Substitutions in a nanobody designed against BamC

The target was outer membrane protein assembly factor BamC from Kangiella koreensis: CSWFSAKDGTEDIDDRYMKSQQDLELQVPPNVKQIEVQDRYRVPEGVIITNRNAKGKALSLDPPQLLLVGGDGVREDSEQSHPTVWVRHQDTPFMNYVSRFMMQKNIPVISSTEKQISSDWISDEDEDIFSQYIGSYNLDGQRHKVTLEIIGQNANEVAVQARNTQSQRLVDDKWVTMNTSKTVASQFLNAFLGFYDTERTKEARERILEEGTINVSLGTNSQGQIALIAERDLIAIWEHLPSVLEDLNLSVSDRDQSAGIYYFNVKEPETGFWAWLWGNDETNAKVDMEPGDYQIHLAATTYGVSMTFKDEEGNLLDSNLVTKIYPEFAASFKSRGK

The starting nanobody, numbered sequentially along its chain, was: QVQLVESGGGLVQAGGSLRLSCAASGFTFSDYVMAWFRRAPGKEREFVAAISWSGRTTFYTDSVKGRFTISRDHAKNTVSLQMNSLRPEDTAVYYCAADYEGYYFSRPSEYDYWGQGTRVTVSA

Modelled complex:
Amino acid sequence: CSWFSAKDGTEDIDDRYMKSQQDLELQVPPNVKQIEVQDRYRVPEGVIITNRNAKGKALSLDPPQLLLVGGDGVREDSEQSHPTVWVRHQDTPFMNYVSRFMMQKNIPVISSTEKQISSDWISDEDEDIFSQYIGSYNLDGQRHKVTLEIIGQNANEVAVQARNTQSQRLVDDKWVTMNTSKTVASQFLNAFLGFYDTERTKEARERILEEGTINVSLGTNSQGQIALIAERDLIAIWEHLPSVLEDLNLSVSDRDQSAGIYYFNVKEPETGFWAWLWGNDETNAKVDMEPGDYQIHLAATTYGVSMTFKDEEGNLLDSNLVTKIYPEFAASFKSRGK
Amino acid sequence: QVQLVESGGGLVQAGGSLRLSCAASGFTFSDYVMAWFRRAPGKEREFVAAISWSGRTTFYTDSVKGRFTISRDHAKNTVSLQMNSLRPEDTAVYYCAADYEGYYFSRPSEYDYWGQGTRVTVSA
Repeated sequence: CSWFSAKDGTEDIDDRYMKSQQDLELQVPPNVKQIEVQDRYRVPEGVIITNRNAKGKALSLDPPQLLLVGGDGVREDSEQSHPTVWVRHQDTPFMNYVSRFMMQKNIPVISSTEKQISSDWISDEDEDIFSQYIGSYNLDGQRHKVTLEIIGQNANEVAVQARNTQSQRLVDDKWVTMNTSKTVASQFLNAFLGFYDTERTKEARERILEEGTINVSLGTNSQGQIALIAERDLIAIWEHLPSVLEDLNLSVSDRDQSAGIYYFNVKEPETGFWAWLWGNDETNAKVDMEPGDYQIHLAATTYGVSMTFKDEEGNLLDSNLVTKIYPEFAASFKSRGK
Repeated sequence: QVQLVESGGGLVQAGGSLRLSCAASGFTFSDYVMAWFRRAPGKEREFVAAISWSGRTTFYTDSVKGRFTISRDHAKNTVSLQMNSLRPEDTAVYYCAADYEGYYFSRPSEYDYWGQGTRVTVSA
């Protein structure tokens, strides 16, 4: 039943509209653009925590610092001097998740701002925070202070950095300063990401259960261009879109989470004698579109998410075409909200 | 039956101090996140401070950081708010609240139990 409580805990539409019209933590244009659940509240059981859907190139091969929680919408930023990940994020202020993590894990806090939360000493008595992600790291006689900070954001992602700011070890019953550690920072970041993934998954599941179907209508995006309007949040639509495209026999060729764009391909119809003979028309696109490469641009709106269709070169599709393909997209989305 | 009873409010000059207290009964106090909220005339309730069930983790709204301290006493089932360096803009009715989950600890709508409030007036 805590899942229903979490649903009550999501910000209602009215609050979001009011807050998002001002200086939101996201601080992005309207195109904003968001993890999975496990019943154990911990990472998967294996010693390897890496769970990657996108075979990213930015992922580090740093087993000791390991390895950021896998899943759609999380990618490592290896150009930073401290462990940093880009996380796909919905409209809810991101720091709310950091604050909840600190509160629920009973992590002592010495400072908190809109972009940064710093802990007081965390020791081996807090071993559960760290052991979730790479077996038990022995923290015997050690204590650390860590900071989580938002260091950047774009339309659909937030960069979260962890720093180990102070470390000490116990020598003859006295705490002695020791070097700080990227490993400790990575373990703390992984603990937060595991929490965030669990929370996001619970919120997405409860939203699906509460709302039932995903209703899609014809409308316009914030620029007045024809678009499909989904009455759900950006994360839900982002998560469902690959399955919708697959239902319509359209191939996802690429995606850009930071820009909120899916790229897809409409293949040449199989016609002629062989298609007739083998019945291959079941694999042909289920929408009346010319073969080729296309884009879908997702953006949050006041009442949901706009999906703007563009050709390979980024030009808007004709409104007659969008209107023609709309019923098949709407039907597929509606079946996914069950 | 659950009760949260605030005390310690009153009139104080700017720069002064007050200590608010909230006595809790009717629930397992040590399982709950405790918070203070306030409502100034003509405004909505706003978050002031929260403290985790163990007391290890605290959060404050920006306008009170460094001046206010939330604490809890499990032996007496009380949560307290020490308010120092008070300003006229701190004038409000202060409410104690409790929430089992502590999920959205800064949102008033998420709290299970509320006290009746105690008035704090800070004169210029």

Every structure and outcome here came from prediction and computed interface scoring, and none was checked by experiment.

Variant 1, p.Thr28Ile with p.Val33Met in CDR1, was inferior to the starting design by the score. Binder Thr28 had made no steady contact, while Val33 had grazed the target's helical Met103. Methionine may have been too long there, but the variant could not be placed confidently.

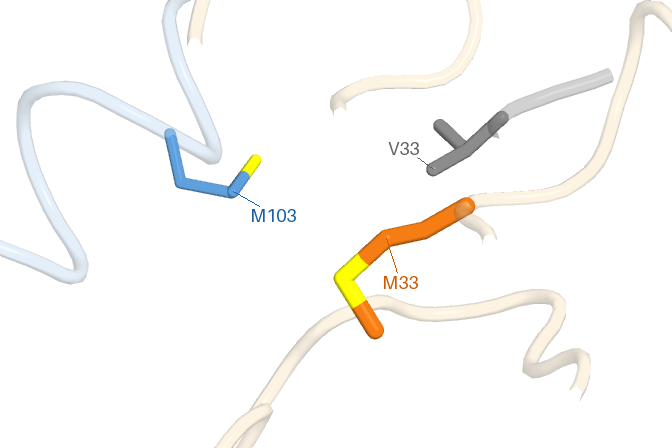
The p.Val33Met site near target Met103, with the old side chain gray, the new one orange and the target blue. Throughout, dashed lines are the polar contacts of just the one model drawn; some don't hold up in repeat predictions, and the text doesn't count them.

Variant 2, p.Tyr100Ser in CDR3, scored about level with the start, which remained the current lead. The pose moved, but neither side chain held a target contact, suggesting that the ring was dispensable.

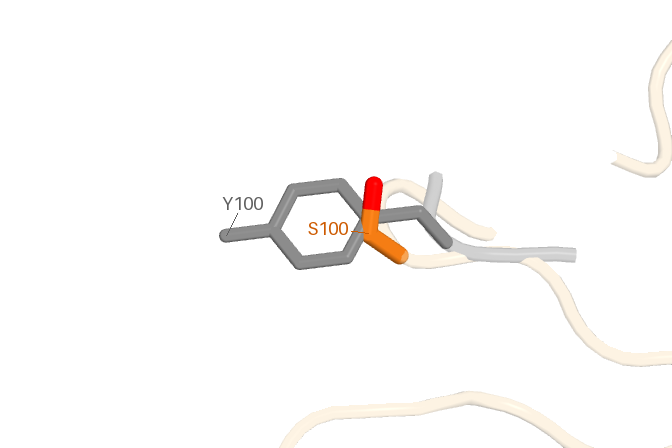
The p.Tyr100Ser site, with no target residue near enough to draw.

Variant 3 combined p.Ser30Asp, p.Val33Thr and p.Thr61Arg, and the score was essentially unchanged. Threonine, similar in size to valine, brushed target Met103 just as lightly despite a shifted pose. CDR1 position 30 and framework position 61 had no lasting partners before or after.

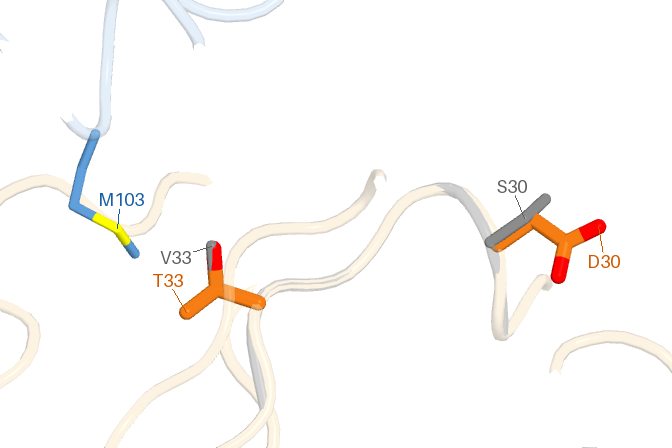
Substitutions p.Val33Thr and p.Ser30Asp, with target Met103.

Variant 4 carried p.Ala50Leu, p.Arg56Lys and p.Glu110Asn and proved inferior by the score. In CDR2, Arg56 had hydrogen-bonded to the backbone of target Asn106, rested against Pro108 and formed a salt bridge with Asp126. Lysine keeps the charge but lacks arginine's flat, multi-donor head. Leucine might also have crowded target Met103, which Ala50 had skimmed. No reliable pose emerged to distinguish these explanations.

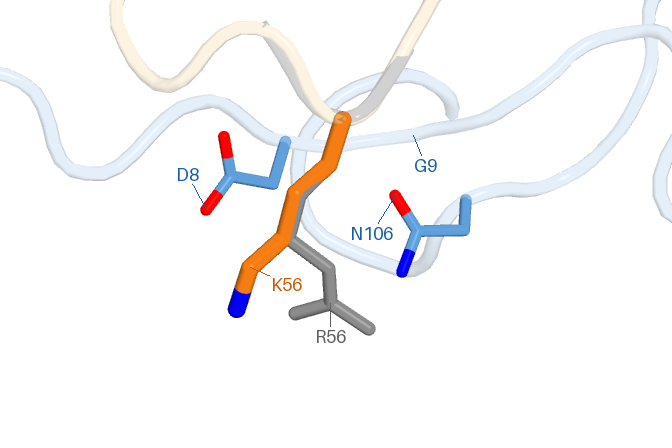
Substitution p.Arg56Lys, with target Asp8, Gly9 and Asn106.

Variant 5, p.Ser52Tyr with p.Phe59Gln in CDR2, scored as inferior. Binder Ser52 had hydrogen-bonded to target Asn106, and Phe59 had covered a largely nonpolar target patch including Met102, Met103, Val109 and Ile117. Either a bulky ring replacing serine or a polar amide on that patch could explain why the placement became uncertain.

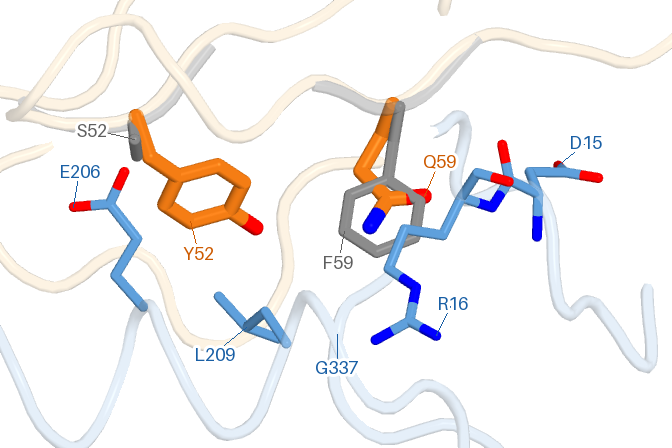
Substitutions p.Phe59Gln and p.Ser52Tyr, with target Asp15, Arg16, Glu206 and Leu209.

Variant 6 put p.Tyr100Ser, p.Glu101Gln and p.Ser106Asp into CDR3. It was slightly superior by the score and became the current lead. Binder positions 100 and 106 still lacked steady contacts, and 101 still only brushed target Gln104. The pose shifted and binder Tyr104 lost its hydrogen bond to target Arg100, so the contacts did not explain the gain.

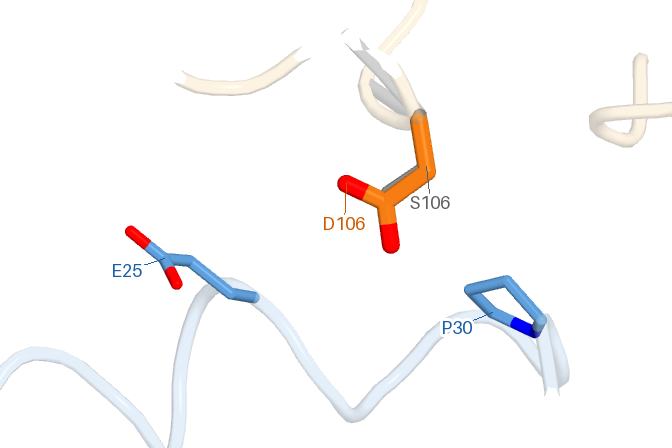
Substitution p.Ser106Asp, with target Glu25 and Pro30.

Variant 7, with p.Tyr32Phe, p.Arg56Leu and p.Arg107Tyr, was far inferior to that lead by the score. Of the three binder residues, only Arg56 had engaged the target, through Pro108 and a hydrogen bond to the Trp121 backbone. A leucine side chain cannot make that bond, making it a plausible but unproven cause. The model found no dependable pose.

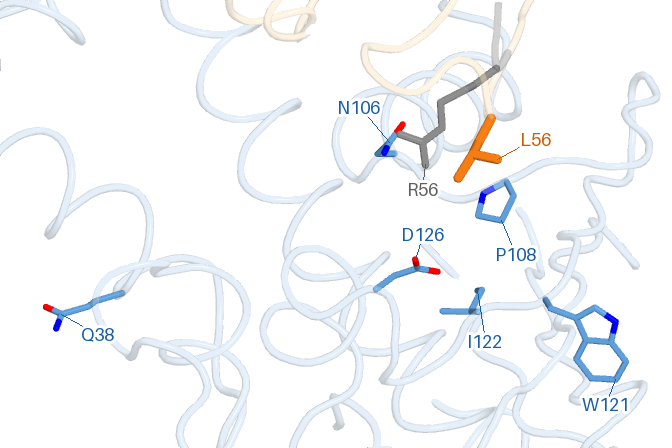
Substitution p.Arg56Leu, with target Asn106, Pro108, Trp121 and Asp126.

Variant 8 brought p.Asp31Tyr, p.Gln101Tyr, p.Arg107Thr and p.Glu110Arg. Superior by the score, it became the current lead. In a shifted pose, binder Tyr101 hydrogen-bonded to the target's helical Glu199 and Lys202, and Arg110 formed a salt bridge with target Glu206. Binder Thr107 grazed target Arg100, while position 31 stayed unengaged. Tyrosine's reach and the charge reversal probably suited this mostly acidic stretch, though neither was tested alone.

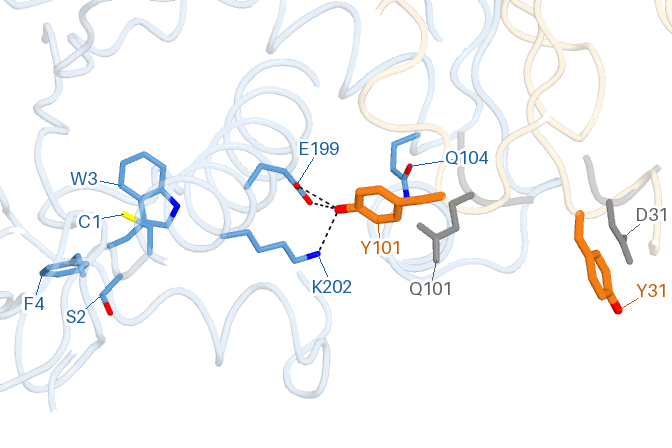
Substitutions p.Gln101Tyr and p.Asp31Tyr, with target residues including Gln104, Glu199 and Lys202.

Variant 9, p.Ile51Trp with p.Tyr104Asp, scored as far inferior. Binder Tyr104 had lain against target Arg100 and hydrogen-bonded to Glu203, while Ile51 had only skimmed target Met103. Aspartate would remove the ring and bring negative charge toward a glutamate, and tryptophan might distort CDR2. Without a trustworthy pose, both remained guesses.

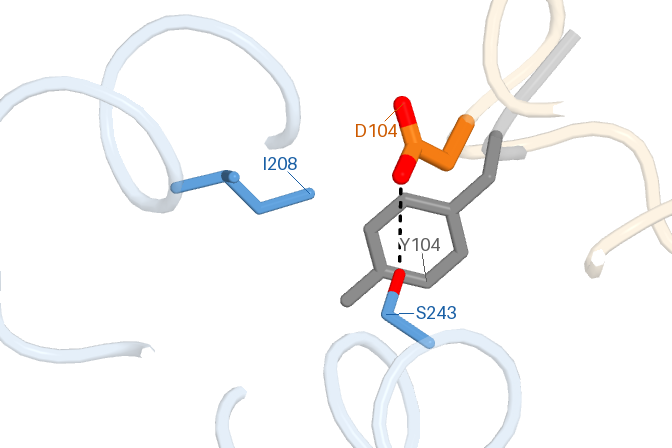
Substitution p.Tyr104Asp, with target Ile208 and Ser243.

Variant 10, p.Tyr31Ser with p.Tyr101Trp, was superior by the score and took over as the current lead. Neither new residue made a steady contact, and the binder lost the Tyr101 hydrogen bonds and the Arg110 salt bridge. However, the pose moved so that binder Tyr103 gained packing against target Met103 and Gln104 and a hydrogen bond to Glu199, which may have compensated.

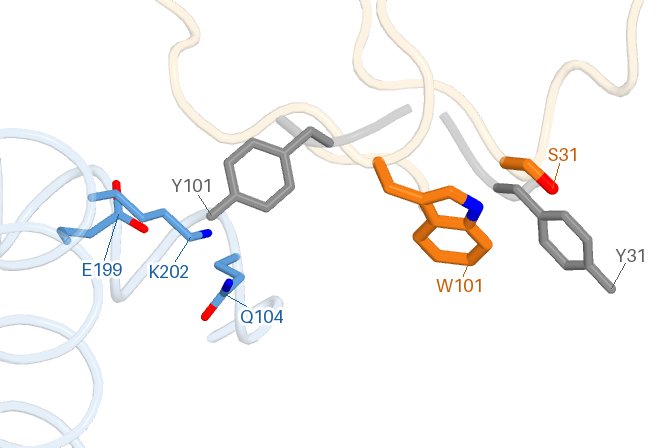
Substitutions p.Tyr101Trp and p.Tyr31Ser, with target Gln104, Glu199 and Lys202.

Variant 11 paired p.Trp101Tyr with p.Thr107Tyr, and the score rated it far inferior. It had no convincing placement. Since tyrosine had already been accommodated at binder position 101, suspicion fell on 107, where a large ring replaced a small threonine lying just within reach of target Arg100.

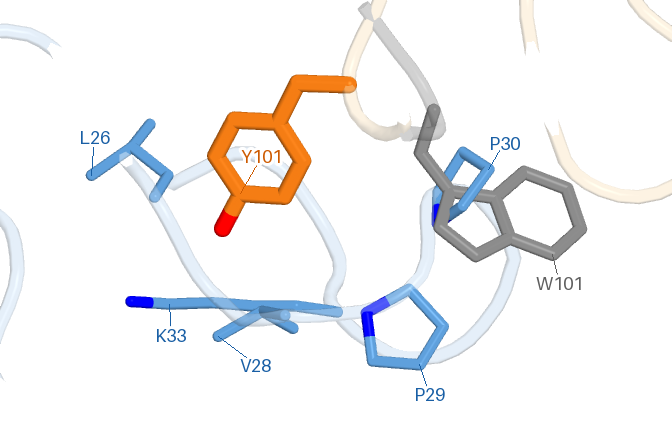
Substitution p.Trp101Tyr, with target Leu26, Val28, Pro29, Pro30 and Lys33.

Variant 12 combined p.Ser31Asp, p.Val33Ile and p.Trp101Tyr, scored as superior and became the current lead. Binder Ile33, one carbon larger than valine, now packed against target Met103, a good nonpolar match. Tyr101 regained its hydrogen bonds to target Glu199 and Lys202, leaned on Glu199 and added a backbone hydrogen bond to target Gln104. Asp31 found no steady partner.

As the pose adjusted, binder Arg56 bonded to the target's Asn106 backbone and binder Tyr104 switched from target Glu199 to Glu203, while binder Tyr103 gave up some contacts. The gain could not be assigned to one substitution.

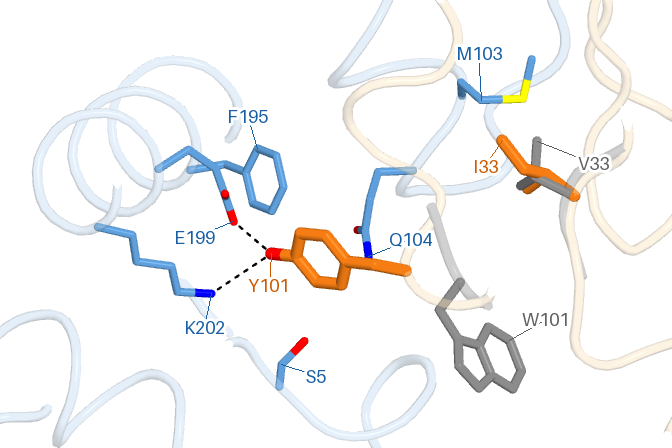
Substitutions p.Trp101Tyr and p.Val33Ile, with target Met103, Gln104, Glu199 and Lys202.

Variant 13, p.Asp31Ser with p.Tyr101Gln, was inferior by the score. Binder Ser31 lightly touched target Asp14, but Gln101 kept none of tyrosine's contacts, perhaps because it is shorter and more flexible. In the altered pose, binder Arg56 lost its backbone bond to target Asn106, and Tyr104 swapped target Glu203 for Glu199.

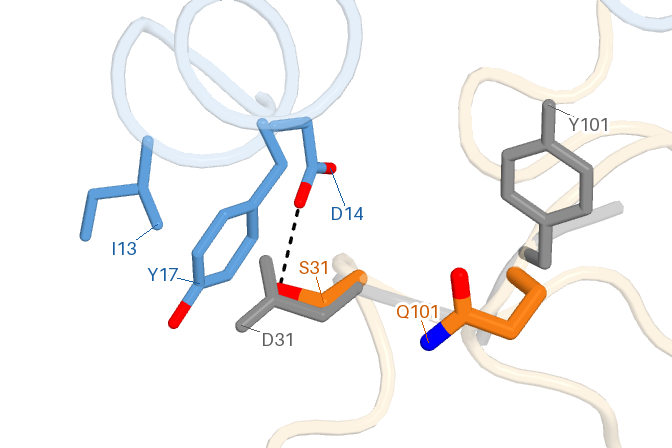
Substitutions p.Tyr101Gln and p.Asp31Ser, with target Ile13, Asp14 and Tyr17.

Variant 14 carried p.Ala50Leu, p.Arg56Tyr and p.Tyr103Glu and came out far inferior by the score. Binder Tyr103 had nestled among target Arg100, Gln104, Phe195 and Glu199, where glutamate would sacrifice aromatic packing and face a like charge. The binder also lost the arginine that paired with target Asp126 and gained bulk near target Met103. Any of these might explain the lack of a credible pose.

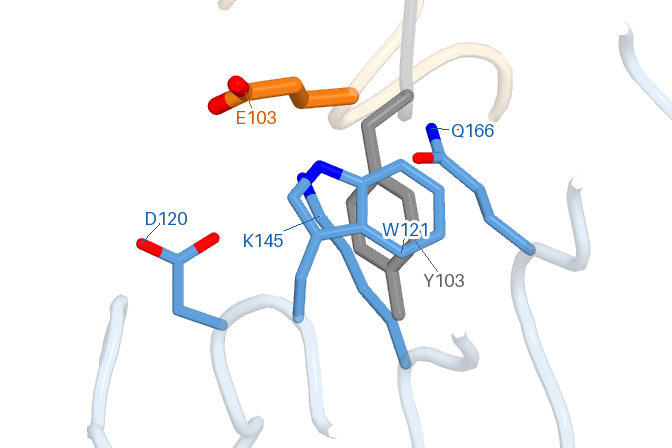
Substitution p.Tyr103Glu, with target Asp120, Trp121, Lys145 and Gln166.

Variant 15, p.Asp31Ser with p.Tyr101Ile, scored as far inferior. Binder Ile101 merely grazed target Gln104, and Ser31 was unengaged. Only position 101 differed from variant 13, so the larger drop pointed to isoleucine, whose branched, nonpolar side chain cannot hydrogen-bond to target Glu199 or Lys202.

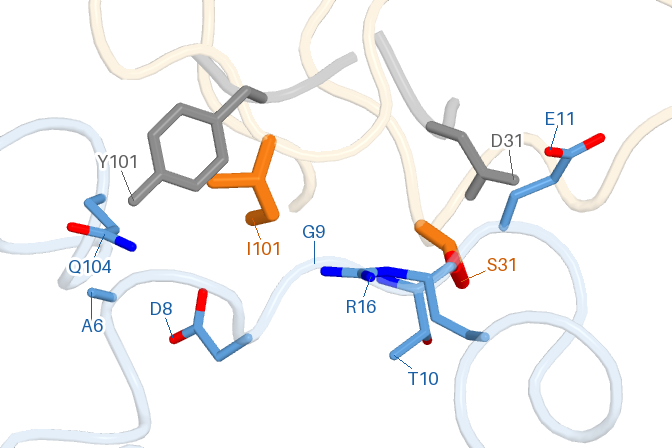
Substitutions p.Tyr101Ile and p.Asp31Ser, with target residues including Asp8, Arg16 and Gln104.

Variant 16, p.Asp31Ser with p.Tyr101His, was inferior by the score. The pose shifted, with binder His101 lying against target Arg16 and Lys19, and binder Ile33 losing its packing against target Met103. A smaller polar ring apparently could not stand in for tyrosine, although p.Asp31Ser may have contributed here, as in variants 13 and 15.

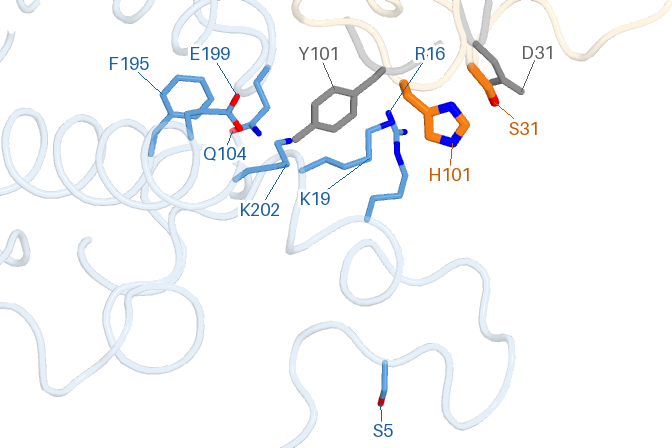
Substitutions p.Tyr101His and p.Asp31Ser, with target Arg16, Lys19, Glu199 and Lys202.

The best design overall was variant 12, far superior to the start by the score and with a confidently predicted interface: QVQLVESGGGLVQAGGSLRLSCAASGFTFSDYIMAWFRRAPGKEREFVAAISWSGRTTFYTDSVKGRFTISRDHAKNTVSLQMNSLRPEDTAVYYCAADSYGYYFDTPSRYDYWGQGTRVTVSA

It retained p.Val33Ile, p.Tyr100Ser, p.Glu101Tyr, p.Ser106Asp, p.Arg107Thr and p.Glu110Arg. In its final model, target Arg100 formed a salt bridge with binder Asp106 and a hydrogen bond with binder Thr107, while target Glu206 paired with binder Arg110.

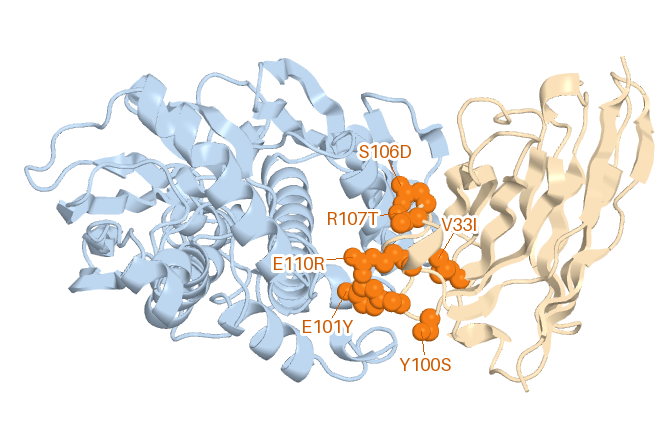
The final complex, with the target pale blue, the binder pale orange and side chains that differ from the start as orange spheres.

Overall, the predictions favored nonpolar cover around target Met103, supplied by binder Ile33, Phe59 and Phe105. For the target loops, they favored small hydrogen-bonding residues in CDR2, with Ser52 and Ser54 meeting Asn106 and Thr57 meeting the Ile107 backbone, plus Arg56 to reach target Asp126. Along the target's helical Glu199, Lys202, Glu203 and Glu206, they favored binder tyrosines at 101, 103 and 104 and a positive charge at 110, although tryptophan served at 101 in one background. Small acidic or polar residues at binder 106 and 107 complemented target Arg100.

The predictions disfavored variants that replaced binder Arg56 or Phe59, put acids at 103 or 104, placed glutamine, histidine or especially isoleucine in place of Tyr101, added bulk at 50 to 52, or put tyrosine at 107. Because those substitutions came in combinations, each warning remained an inference.